The target is a DUF732 domain-containing protein from Nocardiopsaceae.

Target sequence: MRALTATLAALALTAATACGNSGPDLPEHEQAFLDALYEDAKQAGSGIHGLGDQDNLDLGYAVCEDLADGMAPTDVVASLQPAGEETPISKVASSLVGHADVYLCDTDE

Starting nanobody, numbered sequentially along the chain: QVQLVESGGGLVQAGGSLRLSCAASGRTSPPVRLGWFRQAPGKEREFVAVVNTILGSTDYAHSVKGRFTISRDNAKNTVYLQMNSLKPEDTAVYYCAVLGLGRSSGEPRYWGQGTQVTVSS

Folding the sequences together gives this model.
């Protein structure tokens, strides 16, 4: 008799705890962008969520257009941080550009 | 692909007003920066005004400050140019344009077909 039968209920999969529907009607990659951006905004003390999901997606896709035109990511970040003015965007500009690049800009694949 | 459709041009006497409209279509999301350029006969196209449709920030050519106002609609896919105190020097074809989000992309990505504004003295 070998004692190796302890694997049965190891699947402690609380699948029923999916309190987060991935925003109905949004593609998964768009929801991932928003989740990452809002997480970073929380840490940075930015109120960027106040622009709303669609406006933030529009900003992310506008970043993608600039990158596709050949702008360096650092130049796009700088354009979101105008001197002498602080906005919800300026506090998270690097996050916005980086997460757009990861989650939104790859339309050809 | 984006399509820009201008309207509101016409003939007006000096001192008068016109309101131009530009509707953007053919995109999943609205352009973030929309602006106006103009081209007088025999001259290069020149910048007139731009608005960031999300932030609401605006910028103007020096020659039109205080007389022209750019604004946007609630859906952020239409921008307006209110032109007051018009002068004969404002006579031009006015073009709507999509500008890049980046710092000095003064080169628009997309252009409308243009609408004629003629200011008679």
């Amino acid at each position: 008799m070998r004692a190796l039968t302890a694997t049965l209920a190891a699947l402690a999969l609380t699948a029923a705890t999916a309190c987060g529907n991935s925003g109905p009607d949004l593609p998964e990659h768009e929801q991932a962008f928003l989740d990452a951006l809002y997480e970073d905004a929380k840490q940075a003390g930015s109120g960027i969520h106040g622009l709303g999901d669609q406006d933030n997606l529009d900003l992310g896709y506008a970043v993608c257009e600039d990158l596709a035109d050949g702008m360096a990511p650092t130049d796009v970040v700088a354009s979101l941080q105008p001197a002498g003015e602080e906005t919800p965007i300026s506090k998270v500009a690097s996050s916005l550009v980086g997460h757009a690049d990861v989650y939104l800009c790859d339309t050809d694949e | 692909q984006v399509q820009l459709v201008e309207s509101g041009g016409g003939l007006v006497q000096a001192g008068g007003s016109l309101r131009l409209s530009c509707a953007a279509s053919g995109r999943t999301s609205p352009p973030v920066r929309l602006g106006w350029f103009r081209q007088a006969p025999g001259k290069e196209r020149e910048f007139v005004a731009v608005v960031n449709t999300i932030l609401g920030s605006t910028d103007y050519a020096h020659s039109v400050k205080g007389r022209f106002t750019i604004s946007r609609d609630n859906a952020k896919n239409t921008v307006y140019l209110q032109m007051n105190s018009l002068k004969p020097e404002d006579t031009a074809v006015y073009y709507c344009a999509v500008l890049g989000l980046g710092r000095s992309s003064g080169e628009p990505r997309y252009w409308g077909q243009g609408t004629q504004v003629t200011v008679s003295s």

All structures and effects described here are model predictions, untested by experiment.

## Variant 1: positions 54 and 100

In the nanobody, we swap isoleucine 54 to leucine and glycine 100 to phenylalanine. Ile54, in CDR2, rests against target Asp55, Asp58 and Leu59; Gly100, in CDR3, grazes target Asp66. Predicted affinity falls sharply, so the starting design remains the running best. The model cannot place this variant reliably, and either swap could be responsible.

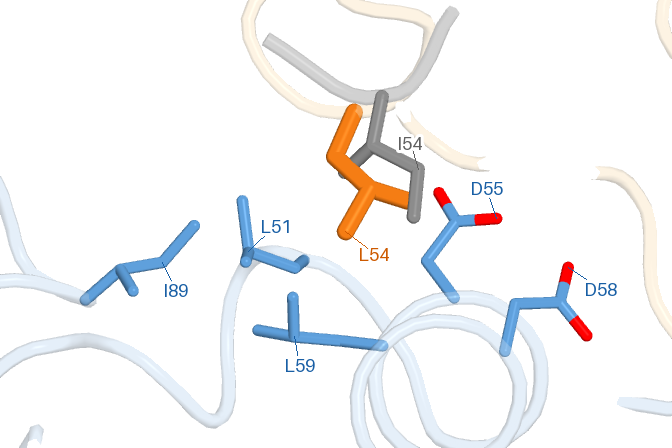
Isoleucine 54 to leucine near target Asp55, Asp58 and Leu59, with the old side chain gray, the new one orange and target residues blue. Here and below, any dashes link polar atoms that lie close in one sampled model; the text follows the consensus of the predictions, so the two can differ.

## Variant 2: positions 27, 101 and 103

The swaps are arginine 27 to lysine, leucine 101 to glutamate and arginine 103 to tyrosine. Arg27, in CDR1, has no stable partner. In CDR3, Leu101 contacts target Ala62 and Val63 while its backbone hydrogen-bonds to Asp66, and Arg103 brushes target Met71, Asp75 and Ser79. Computed binding drops steeply, leaving no dependable pose. Glutamate plausibly suits neither the nonpolar patch nor its acidic neighbor.

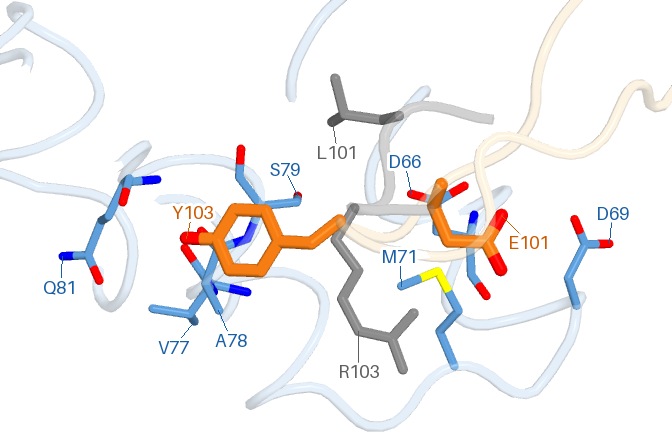
Leucine 101 to glutamate and arginine 103 to tyrosine, overlaid on the earlier pose near target Asp66 and Met71.

## Variant 3: positions 32, 55 and 100

Next come valine 32 to alanine, leucine 55 to serine and glycine 100 to tyrosine. Val32, in CDR1, sits against target Asp58, Leu59 and Ala62; Leu55, in CDR2, meets target Ile89; Gly100 skims target Asp66. The modelled interaction gets much weaker. No clear pose emerges, but shortening two hydrophobic side chains may sacrifice packing.

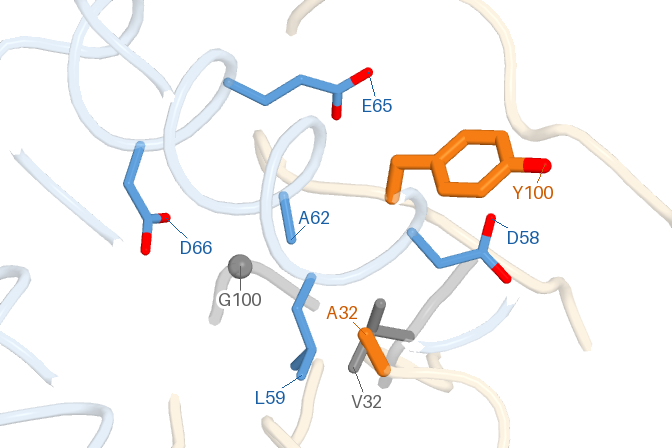
Valine 32 to alanine and glycine 100 to tyrosine, with target Leu59, Ala62 and Asp66.

## Variant 4: positions 102 and 103

Within CDR3, we change glycine 102 to asparagine and arginine 103 to tyrosine. The Gly102 backbone hydrogen-bonds to target Asp66, while Arg103 lightly touches target Met71, Asp75 and Ser79. By the model, this variant is far less likely to bind. Its placement is uncertain; perhaps the loop needs glycine's compactness to approach the target.

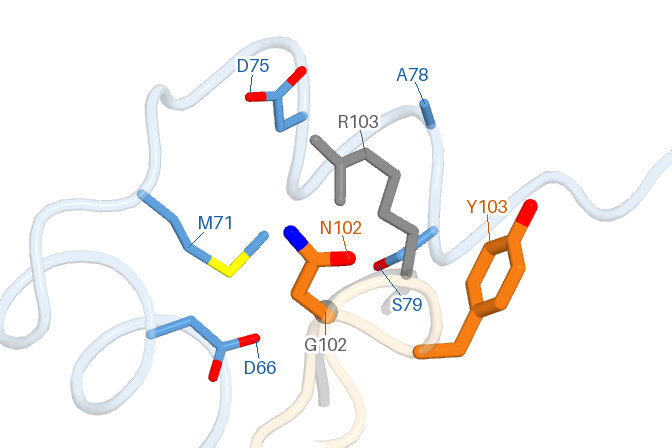
Glycine 102 to asparagine and arginine 103 to tyrosine, overlaid on the earlier pose near target Asp66 and Met71.

## Variant 5: positions 27 and 55

This variant pairs arginine 27 to phenylalanine with leucine 55 to methionine. Of the old residues, only Leu55 has a lasting contact, with target Ile89. Predicted affinity falls. Met55 keeps that contact and Phe27 finds none, so the contacts do not explain the loss.

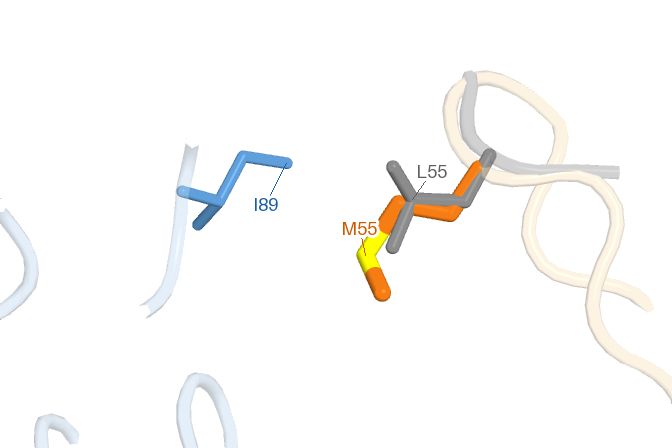
Leucine 55 to methionine beside target Ile89.

## Variant 6: positions 29, 32 and 101

We swap serine 29 to threonine, valine 32 to methionine and leucine 101 to isoleucine. Ser29, in CDR1, grazes target Gln54, Asp58 and Tyr61, while Val32 and Leu101 both lean on the target helix around Ala62. The combination is expected to hurt badly. It yields no reliable pose despite preserving each residue's chemical class, suggesting that shape matters here.

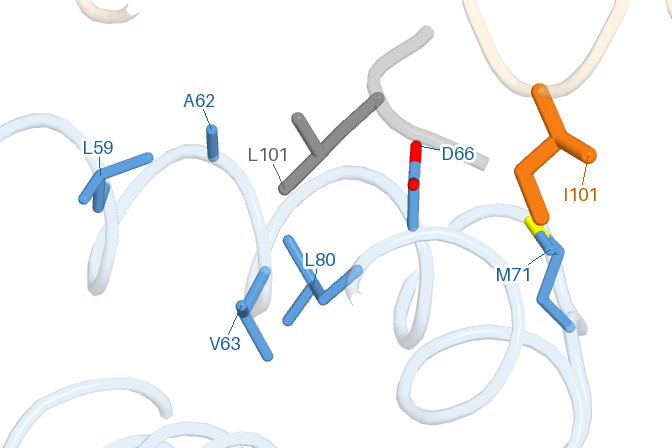
Leucine 101 to isoleucine, overlaid on the earlier pose near target Ala62, Val63 and Asp66.

## Variant 7: positions 29, 30 and 105

The swaps are serine 29 to tyrosine, proline 30 to asparagine and serine 105 to valine. Ser29 skims target Gln54, Asp58 and Tyr61, Pro30 brushes target Asp58, and Ser105 in CDR3 has no stable partner. Predicted affinity rises, and all three swaps enter the running best.

Tyr29 lies against target Tyr61 and hydrogen-bonds to Glu65. Asn30 contacts target Asp58, hydrogen-bonding through both backbone and side chain. Elsewhere, binder Arg103 gains a salt bridge to target Asp69. Val105 remains unengaged, so the CDR1 pair probably drives the gain, though no swap is isolated.

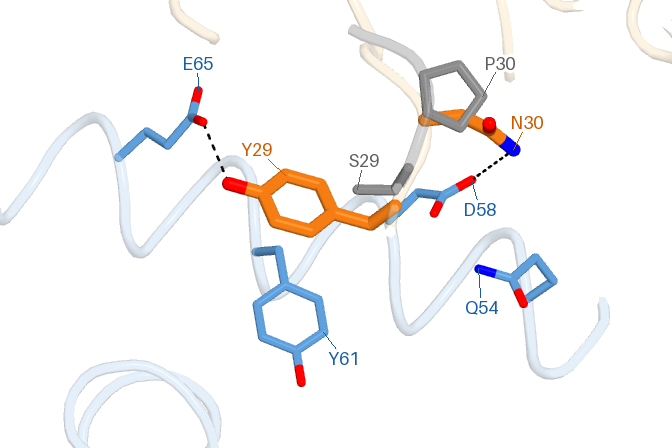
Serine 29 to tyrosine and proline 30 to asparagine, with target Asp58, Tyr61 and Glu65.

## Variant 8: positions 55, 101 and 102

We try leucine 55 to glycine, leucine 101 to phenylalanine and glycine 102 to alanine. Leu55 meets target Ile89, Leu101 covers target Ala62 and Val63, and Gly102 bonds to target Asp66. Computed binding goes down sharply.

Gly55 loses its contact. Phe101 reaches target Leu59, Ser79 and Leu80 but leaves Val63, and Ala102 trades its hydrogen bond for contact with target Met71. The added packing apparently cannot repay these losses.

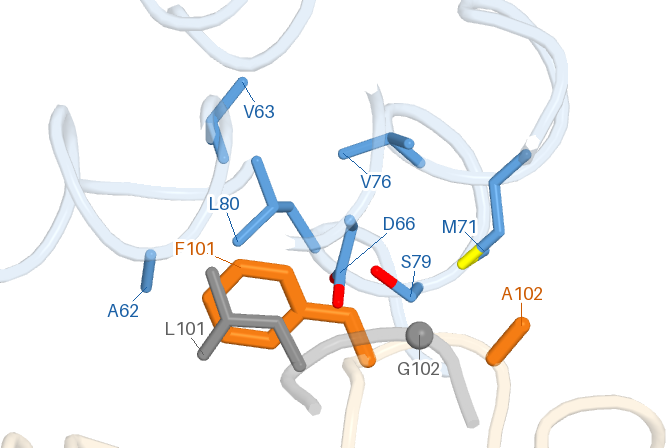
Leucine 101 to phenylalanine and glycine 102 to alanine, with target Asp66, Met71 and Leu80.

## Variant 9: positions 32 and 54

Here we combine valine 32 to arginine with isoleucine 54 to histidine. In the running best, Val32 touches target Asp58, Leu59 and Ala62, and Ile54 touches target Leu51, Asp55 and Leu59. The modelled interaction weakens greatly, with no convincing pose. Despite the nearby acids, these sites probably prefer compact nonpolar groups.

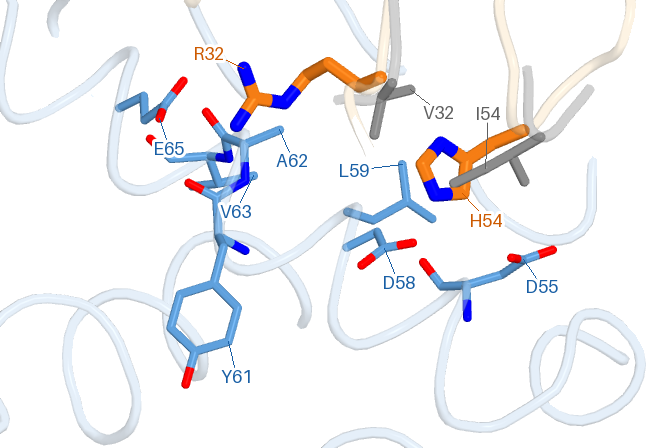
Valine 32 to arginine and isoleucine 54 to histidine, overlaid on the earlier pose near target Asp58 and Leu59.

## Variant 10: positions 32, 102 and 109

The swaps are valine 32 to leucine, glycine 102 to glutamate and arginine 109 to asparagine. Val32 adjoins target Leu59, Gly102 bonds to target Asp66, and Arg109 in CDR3 forms salt bridges with target Glu65, Asp66 and Asp69. Predicted affinity plunges, and the pose is unresolved. Removing a positive charge while adding a negative one likely disfavors this acidic patch.

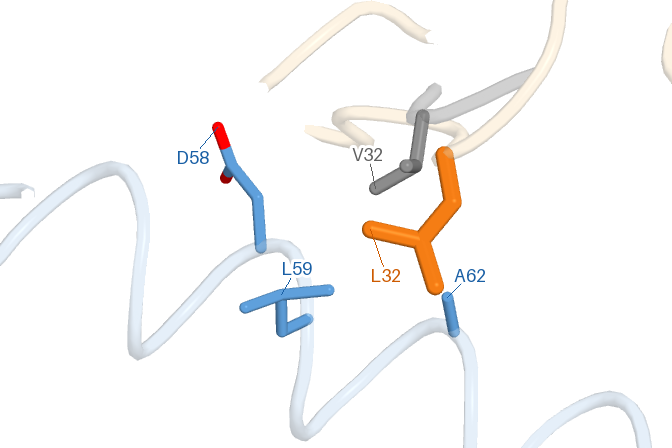
Valine 32 to leucine, overlaid on the earlier pose near target Asp58, Leu59 and Ala62.

## Variant 11: positions 29, 54 and 101

We change tyrosine 29 to valine, isoleucine 54 to tyrosine and leucine 101 to methionine. The old residues pack around target Tyr61, Leu59 and Val63, respectively. The model finds binding far less likely and offers no trustworthy placement. Valine cannot supply tyrosine's hydroxyl near target Glu65, which may be part of the cost.

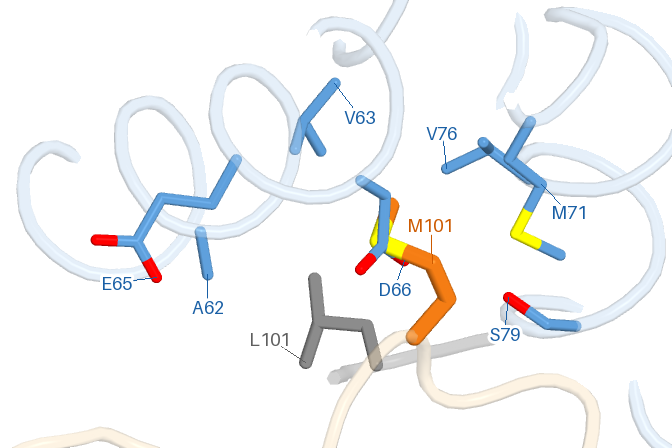
Leucine 101 to methionine, overlaid on the earlier pose near target Ala62, Val63 and Asp66.

## Variant 12: positions 100 to 102

Three neighbors change: glycine 100 to tyrosine, leucine 101 to valine and glycine 102 to arginine. Gly100 grazes target Asp66, and the other two hydrogen-bond to it through their backbones. Computed binding falls a long way, without a settled pose. Bulky replacements for both glycines may hold the loop off the helix.

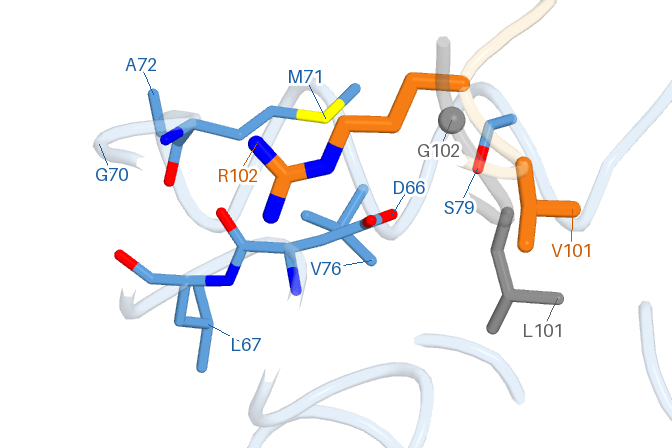
Leucine 101 to valine and glycine 102 to arginine, overlaid on the earlier pose near target Asp66 and Met71.

## Variant 13: positions 29, 30 and 54

Next are tyrosine 29 to glutamate, asparagine 30 to arginine and isoleucine 54 to leucine. Tyr29 engages target Tyr61 and Glu65, Asn30 bonds to target Asp58, and Ile54 covers target Leu51, Asp55 and Leu59. These swaps are expected to hurt greatly. No firm pose results, though Glu29 could plausibly repel the target's acids.

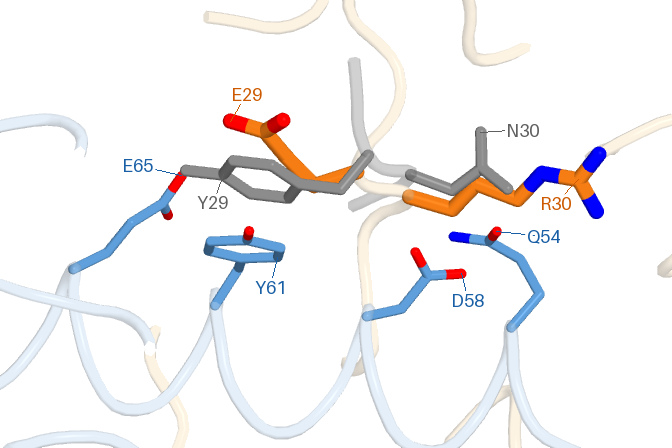
Tyrosine 29 to glutamate and asparagine 30 to arginine, with target Asp58, Tyr61 and Glu65.

## Variant 14: positions 29, 30 and 105

We swap tyrosine 29 to asparagine, asparagine 30 to serine and valine 105 to leucine. Tyr29 and Asn30 hydrogen-bond to target Glu65 and Asp58, respectively; Val105 has no partner. The modelled interaction gets weaker.

Asn29 touches target Asp58 and Tyr61 without bonding to Glu65, Ser30 keeps only its backbone bond, and Leu105 stays free. The missing hydrogen bonds are the likely cause.

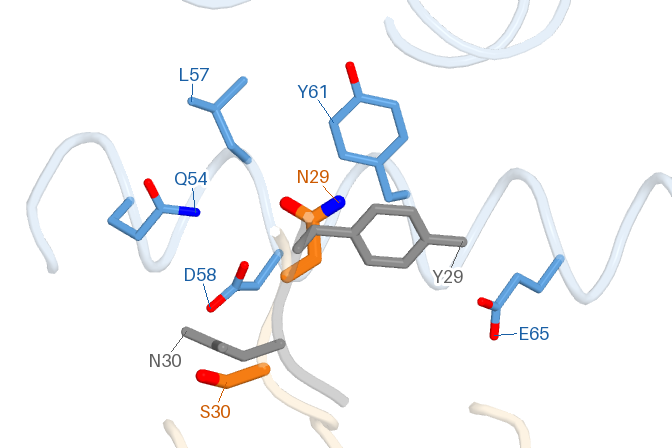
Tyrosine 29 to asparagine and asparagine 30 to serine, with target Asp58, Tyr61 and Glu65.

## Variant 15: positions 32 and 54

This variant carries valine 32 to arginine and isoleucine 54 to lysine. Both old residues contact target Leu59 and a neighboring aspartate. Predicted affinity drops heavily, and the model cannot settle on a pose. As in variant 9, polar side chains seem a poor substitute for close nonpolar packing.

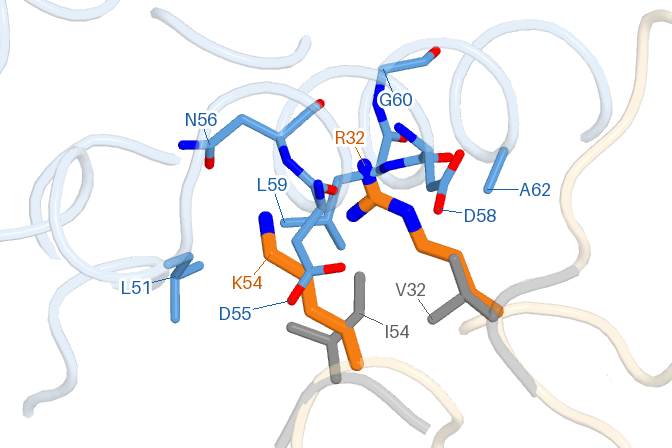
Valine 32 to arginine and isoleucine 54 to lysine, overlaid on the earlier pose near target Asp55, Asp58 and Leu59.

## Variant 16: positions 30 and 55

The swaps are asparagine 30 to aspartate and leucine 55 to valine. Asn30 bonds to target Asp58, and Leu55 rests on target Ile89. Computed binding goes down.

Asp30 keeps the backbone bond but brings a like charge beside target Asp58, while Val55 scarcely reaches target Ile89. CDR3 contacts also rearrange, with Leu101 exchanging target Val63 for Leu80. Repulsion and looser packing may both contribute.

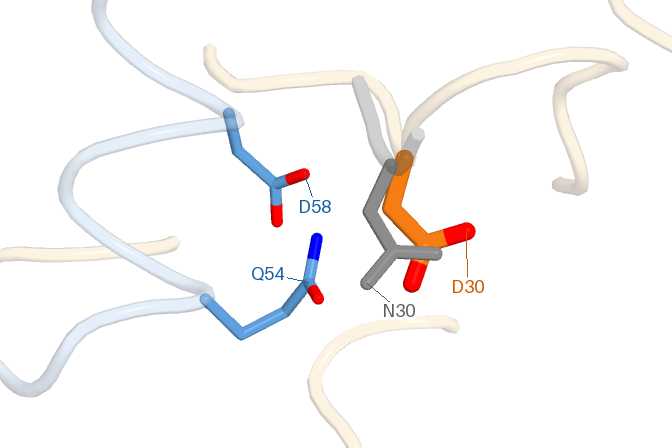
Asparagine 30 to aspartate beside target Gln54 and Asp58.

## Variant 17: positions 28, 30 and 54

We try threonine 28 to leucine, asparagine 30 to arginine and isoleucine 54 to tyrosine. Thr28 in CDR1 has no lasting contact, Asn30 bonds to target Asp58, and Ile54 meets target Leu51, Asp55 and Leu59. Binding becomes much less likely, by the model.

Leu28 stays free, Arg30 forms a salt bridge with target Asp55, and Tyr54 hydrogen-bonds to target Asp58. However, the pose shifts, separating binder Val32 from target Asp58 and binder Arg103 from target Asp69. The larger side chains may gain their bonds at the expense of overall fit.

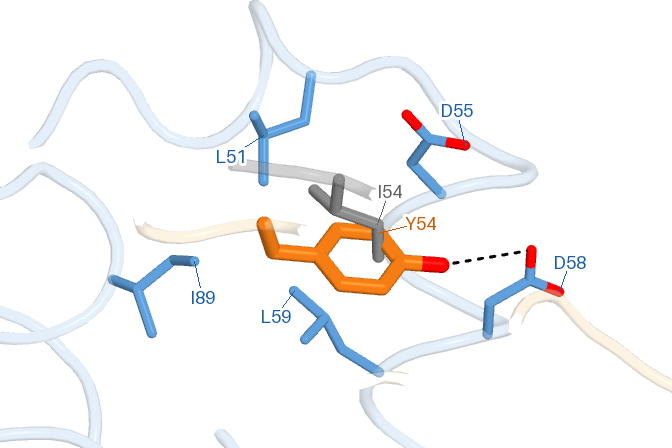
Isoleucine 54 to tyrosine, with target Asp55, Asp58 and Leu59.

## Variant 18: positions 30, 54 and 101

Here the swaps are asparagine 30 to lysine, isoleucine 54 to histidine and leucine 101 to aspartate. The old residues' partners include target Asp58, Leu59 and Val63, respectively. The modelled interaction is far weaker, with no reliable placement. Like glutamate in variant 2, Asp101 probably loses nonpolar packing and repels target Asp66, although the other swaps may share the blame.

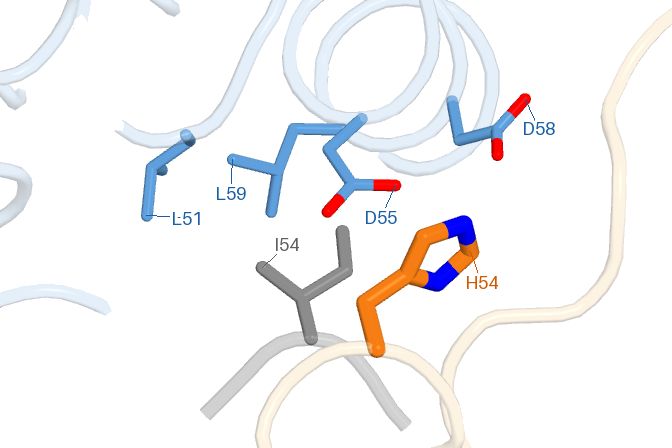
Isoleucine 54 to histidine, overlaid on the earlier pose near target Leu51, Asp55 and Leu59.

## Variant 19: positions 52 and 103

We change asparagine 52 to methionine and arginine 103 to threonine. Asn52 in CDR2 has no stable partner, whereas Arg103 lies against target Asp69, forming a salt bridge and hydrogen-bonding to its backbone. Predicted affinity rises, and both swaps join the running best.

Met52 brushes target Leu59 and Ile89, and Thr103 grazes target Asp66. Binder Leu101 gains target Leu80, while binder Arg109 loses a hydrogen bond to the backbone of target Glu65. Better nonpolar packing may outweigh the polar losses, but neither swap can be credited alone.

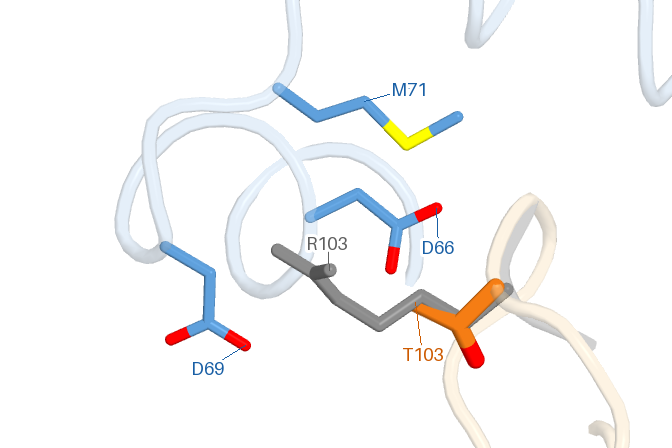
Arginine 103 to threonine, with target Asp66, Asp69 and Met71.

## What this target wants

The overall best is variant 19, with predicted binding far stronger than the start. It carries Tyr29, Asn30 and Val105 from variant 7, plus Met52 and Thr103.

Final sequence: QVQLVESGGGLVQAGGSLRLSCAASGRTYNPVRLGWFRQAPGKEREFVAVVMTILGSTDYAHSVKGRFTISRDNAKNTVYLQMNSLKPEDTAVYYCAVLGLGTSVGEPRYWGQGTQVTVSS

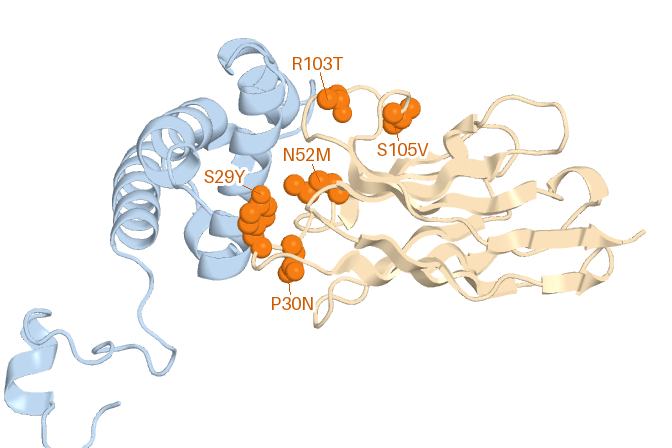
The final complex, with the target pale blue, the binder pale orange and side chains that differ from the start as orange spheres.

The predictions favor closely fitted aliphatic side chains at the center: Val32 against target Leu59 and Ala62, Ile54 against target Leu51 and Leu59, Leu55 against target Thr87 and Ile89, and Leu101 against target Ala62, Val63 and Leu80.

Around these, they favor partners for the target's acids. Tyr29 offers a ring to target Tyr61 and a hydrogen bond to Glu65, while neutral Asn30 bonds to target Asp58, through its backbone in the final design. The backbones of Leu101 and Gly102 hold target Asp66. Arg109 pairs with target Glu65, Asp66 and Asp69, and binder Arg27 now also forms a salt bridge with target Glu65.

The predictions argue against acidic residues at binder positions 29, 30, 101 and 102, large polar residues at 32 and 54, and replacing the glycines at 100 and 102. An acidic target does not need positive charge everywhere, since the best design does without Arg103. Because the swaps always come in groups, each single-position preference remains an inference.